# A nanobody interface with sulfurtransferase

The target is sulfurtransferase: MSKSITIEGREIPLDKEGYLRNLDDWSPAVAEYMATSEDIDLTEAHWEVLRLLQDFYRQFELSPAMRPLVKYVGQQLGADKGRSIYLMQLFPPSPARVASKIAGLPKPTNCL

The starting nanobody, numbered sequentially like the target, is: QVQLVESGGGLVQPGGSLRLSCAASGFTIKYRGLAWFRQAPGKEREGVSWLDWDGSRATYVDSVKDRFTISRHNANNTVYLQMNMLKPEDTAIYYCAANKWLYFAREESEYDYWGQGTQVTVSS

Every structure and outcome described here is a computed prediction, not an experimental measurement.

## CDR2 and the target helix at Trp47

The first candidate carries F27R, W53D and Y103Q. In the starting binder, which serves as the reference, Phe27 grazes target Glu8, Trp53 rests on target Trp47, Glu48 and Arg51, and Tyr103 lies against target Gln54, Asp55 and Arg58. With these substitutions, the binder is predicted to bind far less avidly. No reliable pose emerges, possibly because smaller polar groups cannot replace aromatic rings along the target helix.

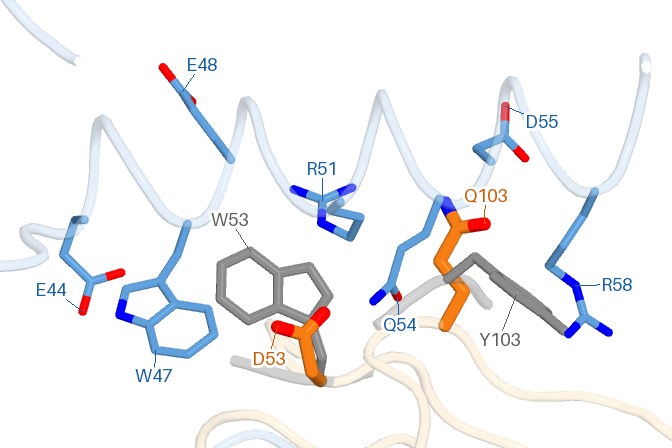
Y103Q and W53D near target Trp47, Arg51, Gln54 and Arg58, with old side chains gray, new ones orange and target residues blue. These views use one predicted model apiece and draw its polar contacts as dashes; the text counts only contacts that most of the models share.

The next candidate combines F27R, Y31L, R32L and W53E. Besides Phe27 and Trp53, the binder gives up Tyr31, which touches target Pro28 and Trp47 and hydrogen-bonds to Glu44, and Arg32, which also meets Pro28. When these are introduced, the modelled complex is much weaker. Its geometry is uncertain, though lost aromatic cover over target Trp47 is a plausible cause.

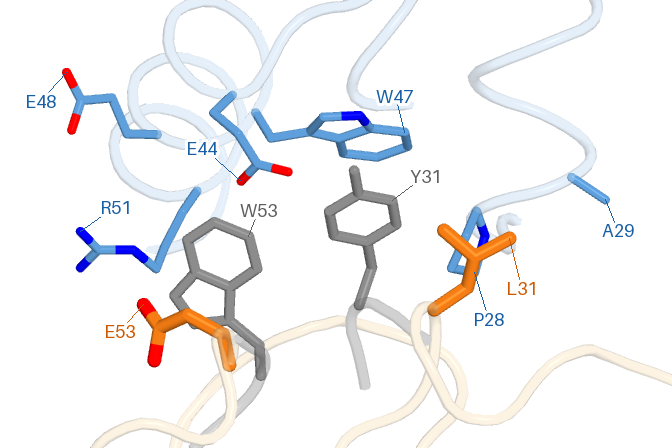
W53E and Y31L, overlaid on the reference pose, beside target Pro28, Trp47 and Arg51.

T28S and W53Y alter binder Thr28, which skims target Glu8, and Trp53, which spans target Trp47, Glu48 and Arg51. For predicted binding, the pair is highly beneficial, and it becomes the reference. Binder Ser28 makes a backbone hydrogen bond with Glu8, while Tyr53 keeps Trp47 and Arg51 but leaves Glu48. The smaller ring may fit the helix better, although neither substitution is tested alone.

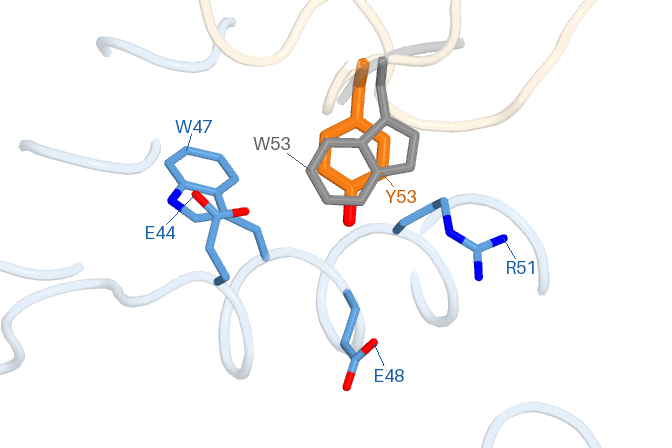
W53Y among target Glu44, Trp47, Glu48 and Arg51.

## CDR1 and CDR3 around target Trp26 and Pro28

Y31W, K100G, Y103W and F104V come together. Binder Tyr31 sits on target Pro28 and Trp47, hydrogen-bonding to Glu44 and Trp47, and Lys100 bonds to the backbone of target Asp24. Binder Tyr103 meets target Gln54 and Arg58, and Phe104 brushes the latter. Predicted engagement is sharply reduced relative to the reference. The tryptophans keep the ring contacts, but the hydrogen bonds from binder positions 31 and 100 vanish and Val104 has no lasting partner. Binder Tyr53 also parts from target Trp47, and Trp101 from target Asp24, suggesting a general loosening.

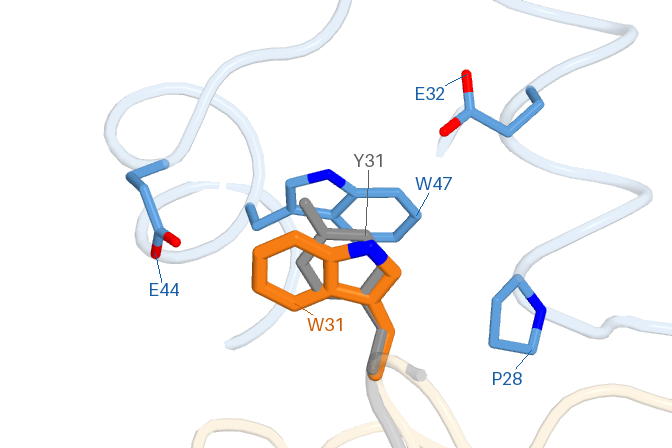
Y31W beside target Pro28, Glu32, Glu44 and Trp47.

Another candidate brings S28T, R32M and W101Y. Binder Ser28 has its backbone bond with target Glu8, Arg32 forms a salt bridge with Glu8 and touches target Pro28, and Trp101 covers target Leu23, Asp24, Trp26 and Gln54. This variant is predicted to perform better than the reference and replaces it. Binder Thr28 keeps the backbone bond, Met32 stays on Pro28, and Tyr101 rests on Trp26 while hydrogen-bonding to the Leu23 backbone. Elsewhere, binder Asp52 gains a salt bridge with target Arg51, and Lys100 settles against Trp26. Together these gains may outweigh the lost Glu8 salt bridge.

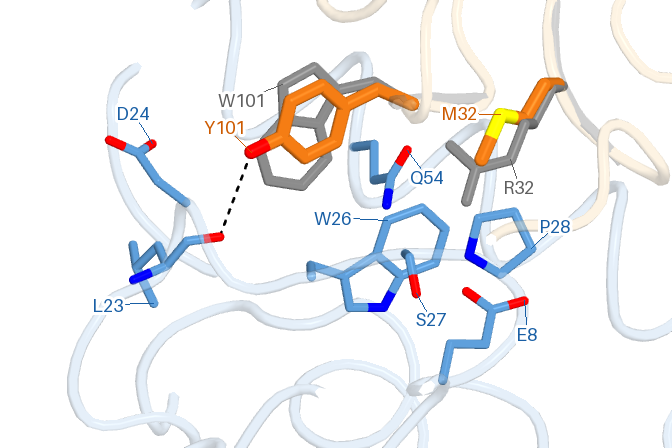
W101Y and R32M with target Glu8, Leu23, Trp26 and Pro28.

K100Y, Y101R, L102M and Y103Q rewrite a stretch of CDR3. Binder Lys100 and Tyr101 hold the target backbone and Trp26, and Tyr103 leans on target Arg58. Binder Leu102 nests among target Trp26, Trp47, Leu50, Arg51 and Gln54, with a backbone hydrogen bond to Gln54. The set makes predicted binding far weaker. No dependable pose remains, perhaps because so many adjacent anchors change at once.

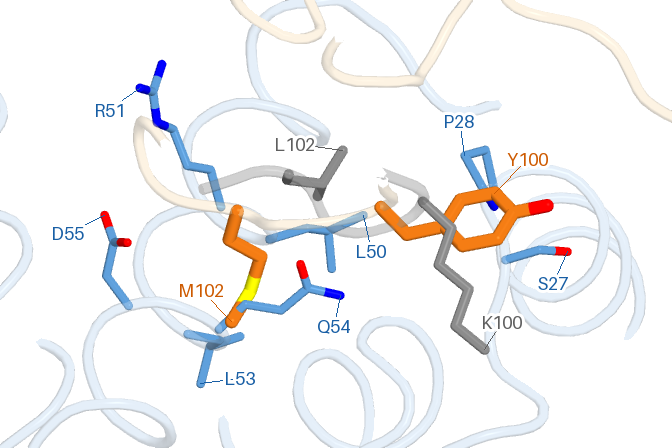
L102M and K100Y, superposed on the reference pose, near target Pro28, Leu50, Arg51 and Gln54.

D52E, L102M and Y103V affect the binder's Asp52 salt bridge with target Arg51, the nested Leu102, and the Tyr103 contact with target Arg58. With them, the binder is expected to bind much less avidly. Binder Glu52 loses the salt bridge, Met102 keeps the backbone bond to target Gln54 but no longer presses against that residue, and Val103 touches target Asp55 and Arg58. Binder Lys100 also slips off target Trp26. Side-chain length and shape may matter even where charge or hydrophobicity is conserved.

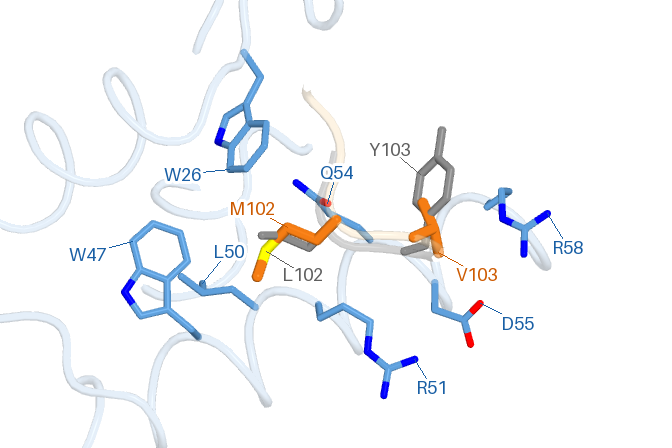
L102M and Y103V among target Trp26, Trp47, Gln54 and Arg58.

G26R, K30F, M32V and K100F follow. Binder Gly26 lightly touches target Glu8, Lys30 grazes target Pro28, Met32 lies on that proline, and Lys100 engages the target's Asp24 backbone and Trp26. Once these are introduced, the computed complex is far weaker. The CDR1 replacements keep similar contacts, whereas binder Phe100 shifts to target Ser27. Its ring cannot donate the lysine's hydrogen bond, which probably contributes.

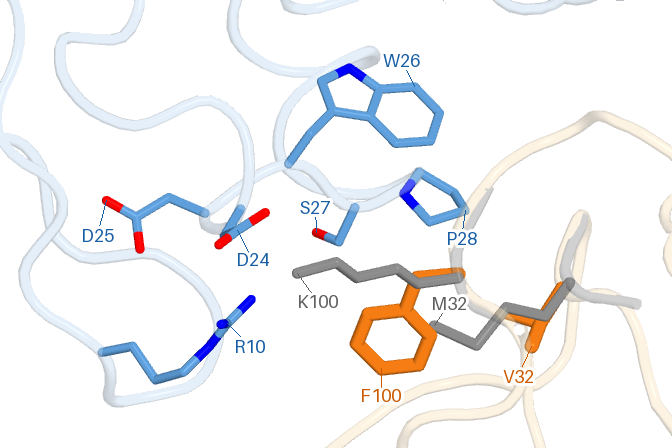
K100F and M32V beside target Asp24, Trp26, Ser27 and Pro28.

## The CDR3 loop and its neighbors

D52F, Y53F and L102E all involve partners of target Arg51: binder Asp52 pairs with its charge, while Tyr53 and Leu102 touch both it and target Trp47. As far as predicted binding goes, the combination is severely detrimental. The binder cannot be placed with confidence. Burying a carboxylate in the leucine's largely hydrophobic pocket is a likely penalty, and the missing salt bridge may add to it.

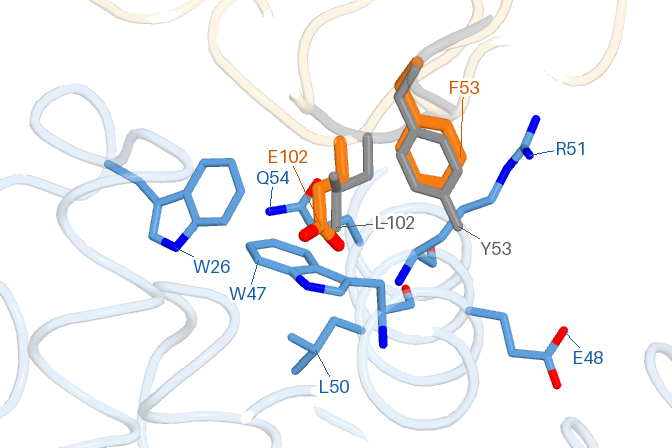
L102E and Y53F, laid onto the reference pose, near target Trp26, Trp47, Leu50 and Arg51.

K100F, Y103L and A105W replace binder Lys100, at target Asp24 and Trp26, Tyr103, at target Arg58, and Ala105, which has no persistent contact. Modelled engagement falls far below that of the reference. There is no trustworthy pose to explain this, but the recurrence of K100F is consistent with a need for the lysine's hydrogen bond.

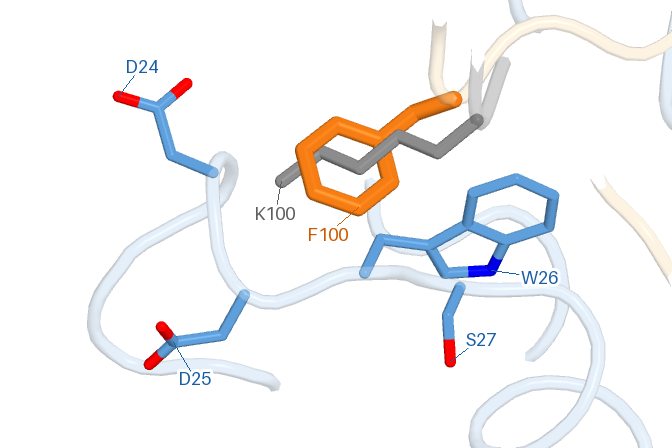
K100F next to target Asp24, Asp25, Trp26 and Ser27.

The next substitutions are L34T, Y101F and F104L. Binder Leu34 makes no lasting contact, Tyr101 holds the target's Leu23 backbone and Trp26, and Phe104 just reaches target Arg58. The variant is predicted to perform on par with the reference, which is retained. Binder Thr34 and Leu104 stay peripheral, while Phe101 loses the hydrogen bond but touches target Trp26 and Gln54. Binder Lys100 trades Trp26 for contact and a salt bridge with target Asp24, binder Asp112 comes close to that like charge, and the binder's Asp52 salt bridge disappears. Gains and losses may roughly cancel.

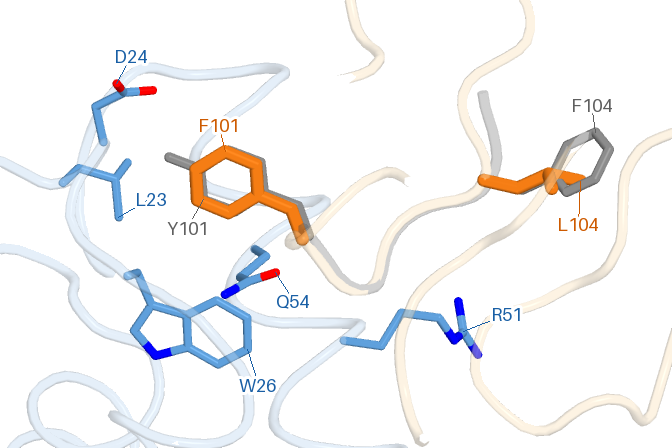
Y101F and F104L with target Leu23, Asp24, Trp26 and Gln54.

T28R, Y53R, Y103D and A105E each introduce a charge. Binder Thr28 has a backbone bond with target Glu8, Tyr53 covers target Trp47 and Arg51, Tyr103 meets target Arg58, and Ala105 has no regular partner. With this set, the binder is predicted to bind far less avidly. No convincing pose appears, which suggests that charged groups are poor stand-ins for the rings along the helix.

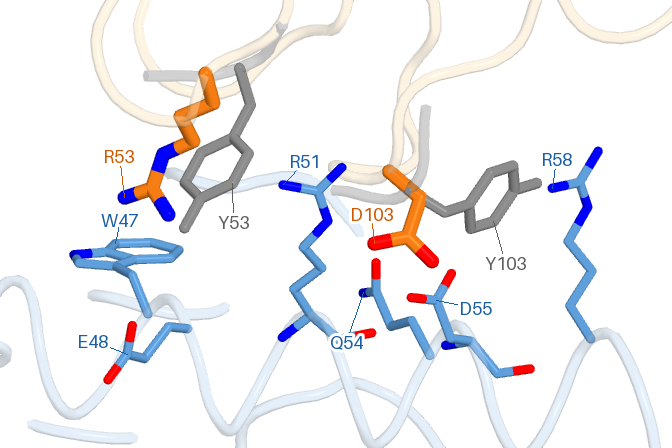
Y103D and Y53R, overlaid on the reference pose, near target Trp47, Arg51, Asp55 and Arg58.

## The edges at target Glu8 and Arg58

G26D, L102M and E110L change binder Gly26, marginally in touch with target Glu8, Leu102 in its pocket, and Glu110, which forms a salt bridge with target Arg58. When they are introduced, the predicted complex is much weaker. Binder Asp26 remains marginal, Met102 again keeps only the backbone bond at target Gln54, and Leu110 merely grazes Arg58. Binder Tyr53 also loses target Trp47. Either the broken salt bridge or the altered pocket fit could be responsible.

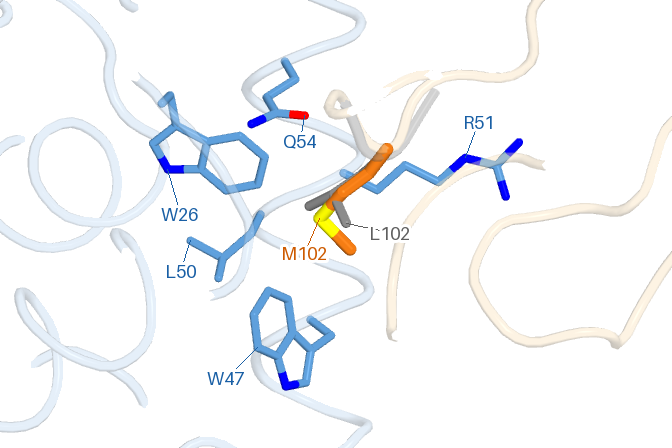
L102M among target Trp26, Trp47, Leu50, Arg51 and Gln54.

T28S, I29L, Y103W and D112N act on binder Thr28, backbone-bonded to target Glu8, Tyr103, against target Arg58, and Ile29 and Asp112, which lack stable contacts. For predicted binding the set is beneficial, and it becomes the reference. Binder Ser28 keeps the bond, Leu29 and Asn112 stay off the target, and Trp103 reaches target Gln54 as well as Arg58. The broader ring may help, as might removing a negative charge that can approach target Asp24. However, Y103W also appears in an earlier, much poorer candidate, so it guarantees no gain.

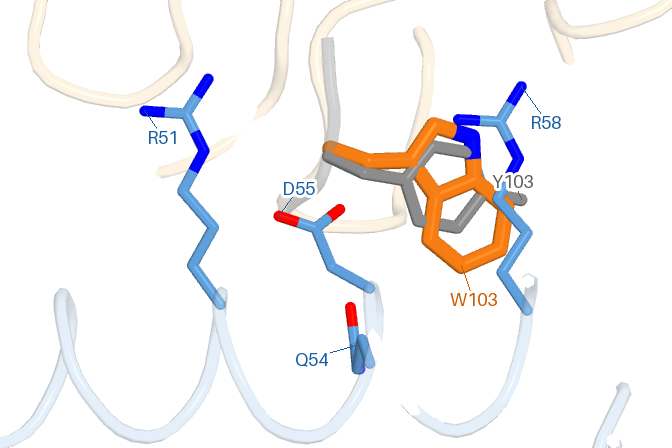
Y103W beside target Arg51, Gln54, Asp55 and Arg58.

## The pocket between target Trp26 and Trp47

G26N and L102D replace binder Gly26, at the fringe of target Glu8, and Leu102, which fills the pocket and now makes backbone hydrogen bonds with target Arg51 and Gln54. The pair makes computed binding far weaker. The complex has no well-defined pose, plausibly because aspartate is costly to strip of water and offers little hydrophobic surface.

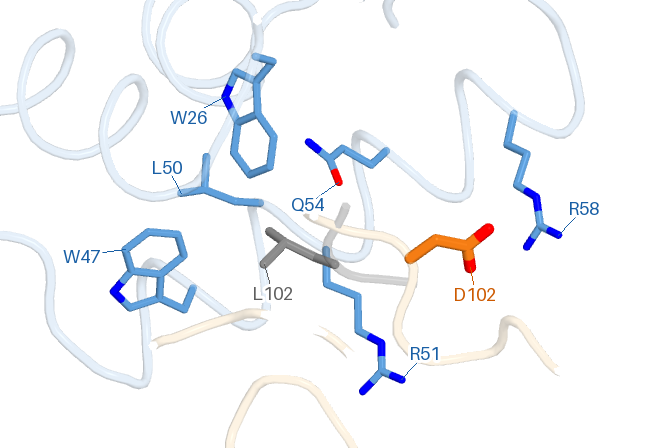
L102D, superposed on the reference pose, among target Trp26, Trp47, Leu50 and Arg51.

S28N, Y31V and L102I alter binder Ser28, bonded to target Glu8, Tyr31, lying on target Pro28 and Trp47, and the pocket leucine. This variant is predicted to perform far worse than the reference. No reliable placement is found. Isoleucine branches closer to the backbone and may fit poorly, but the loss of the ring at binder position 31 could matter as much.

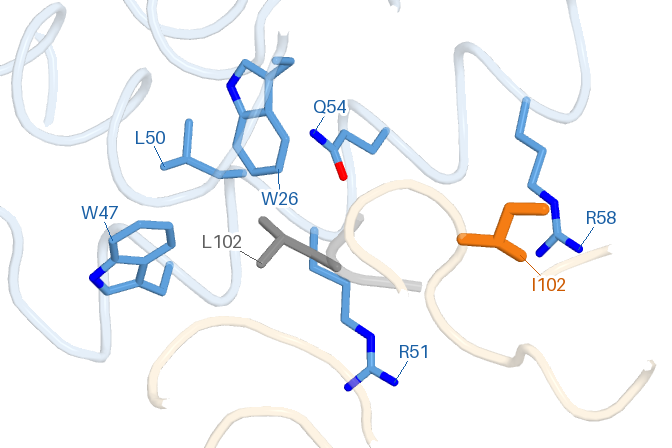
L102I, laid onto the reference pose, near target Trp26, Trp47, Leu50 and Gln54.

F27I, Y53F, L102W and E110D come next. Binder Phe27 skims target Glu8, Tyr53 rests on target Trp47 and Arg51, Leu102 occupies the pocket, and Glu110 pairs with target Arg58. Expected engagement is greatly reduced relative to the reference. The pose is unresolved, so crowding by tryptophan and the shorter reach of aspartate are only possible explanations.

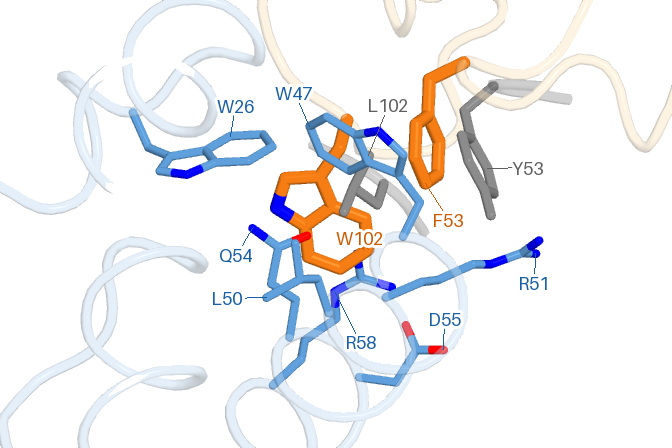
L102W and Y53F with target Trp26, Trp47, Leu50 and Arg51.

Y31H and D52L exchange binder Tyr31, on target Pro28 and Trp47, and Asp52, the salt-bridge partner of target Arg51. With both, the binder is predicted to bind about as before, and the reference stands. Binder His31 keeps the ring contacts and adds a hydrogen bond to Trp47, while Leu52 has no lasting contact. The salt bridge may be dispensable, or the new bond may offset its loss.

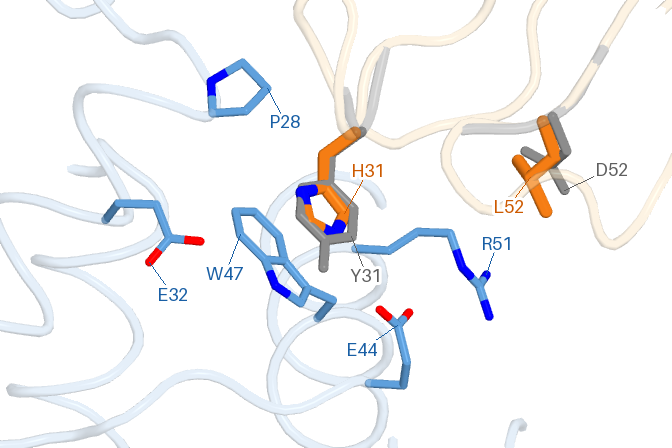
Y31H and D52L near target Pro28, Trp47 and Arg51.

## The interface as a whole

The best design carries T28S, I29L, R32M, W53Y, W101Y, Y103W and D112N. Its interface is modelled with confidence, and it is predicted to bind far better than the starting nanobody.

Its sequence is: QVQLVESGGGLVQPGGSLRLSCAASGFSLKYMGLAWFRQAPGKEREGVSWLDYDGSRATYVDSVKDRFTISRHNANNTVYLQMNMLKPEDTAIYYCAANKYLWFAREESEYNYWGQGTQVTVSS

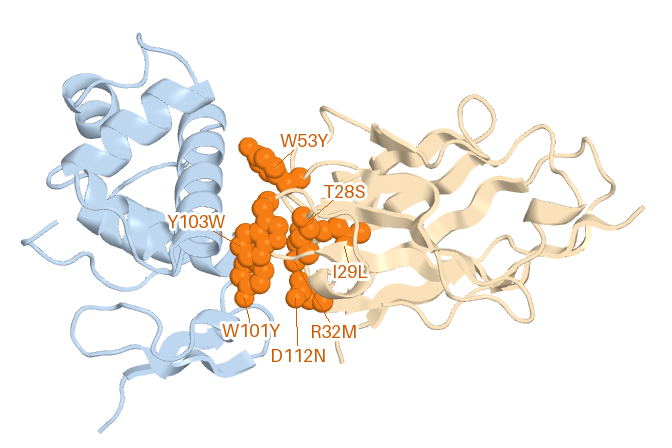
The final complex, with the target pale blue, the binder pale orange and side chains that differ from the start as orange spheres.

The predictions favor leucine at binder position 102, seated among target Trp26, Trp47, Leu50, Arg51 and Gln54 and secured by backbone hydrogen bonds. Around it they favor aromatic binder residues: tyrosine or histidine at 31 on target Pro28 and Trp47, tyrosine at 53 on target Trp47 and Arg51, tyrosine or phenylalanine at 101 on target Trp26, and tryptophan or tyrosine at 103 on target Arg58.

At the rim, the favored binder has Lys100 hydrogen-bonding to the target backbone at Asp24 and Trp26, Glu110 paired with target Arg58, and Met32 on target Pro28. Either serine or threonine at binder position 28 supports the backbone bond with target Glu8, and the binder's Asp52 salt bridge appears negotiable.

The predictions disfavor candidates that replace the binder's Leu102, even conservatively, remove Lys100 or Glu110, or exchange the interface rings for charged or smaller nonaromatic side chains. Because every candidate carries several substitutions, these preferences are inferred from combinations.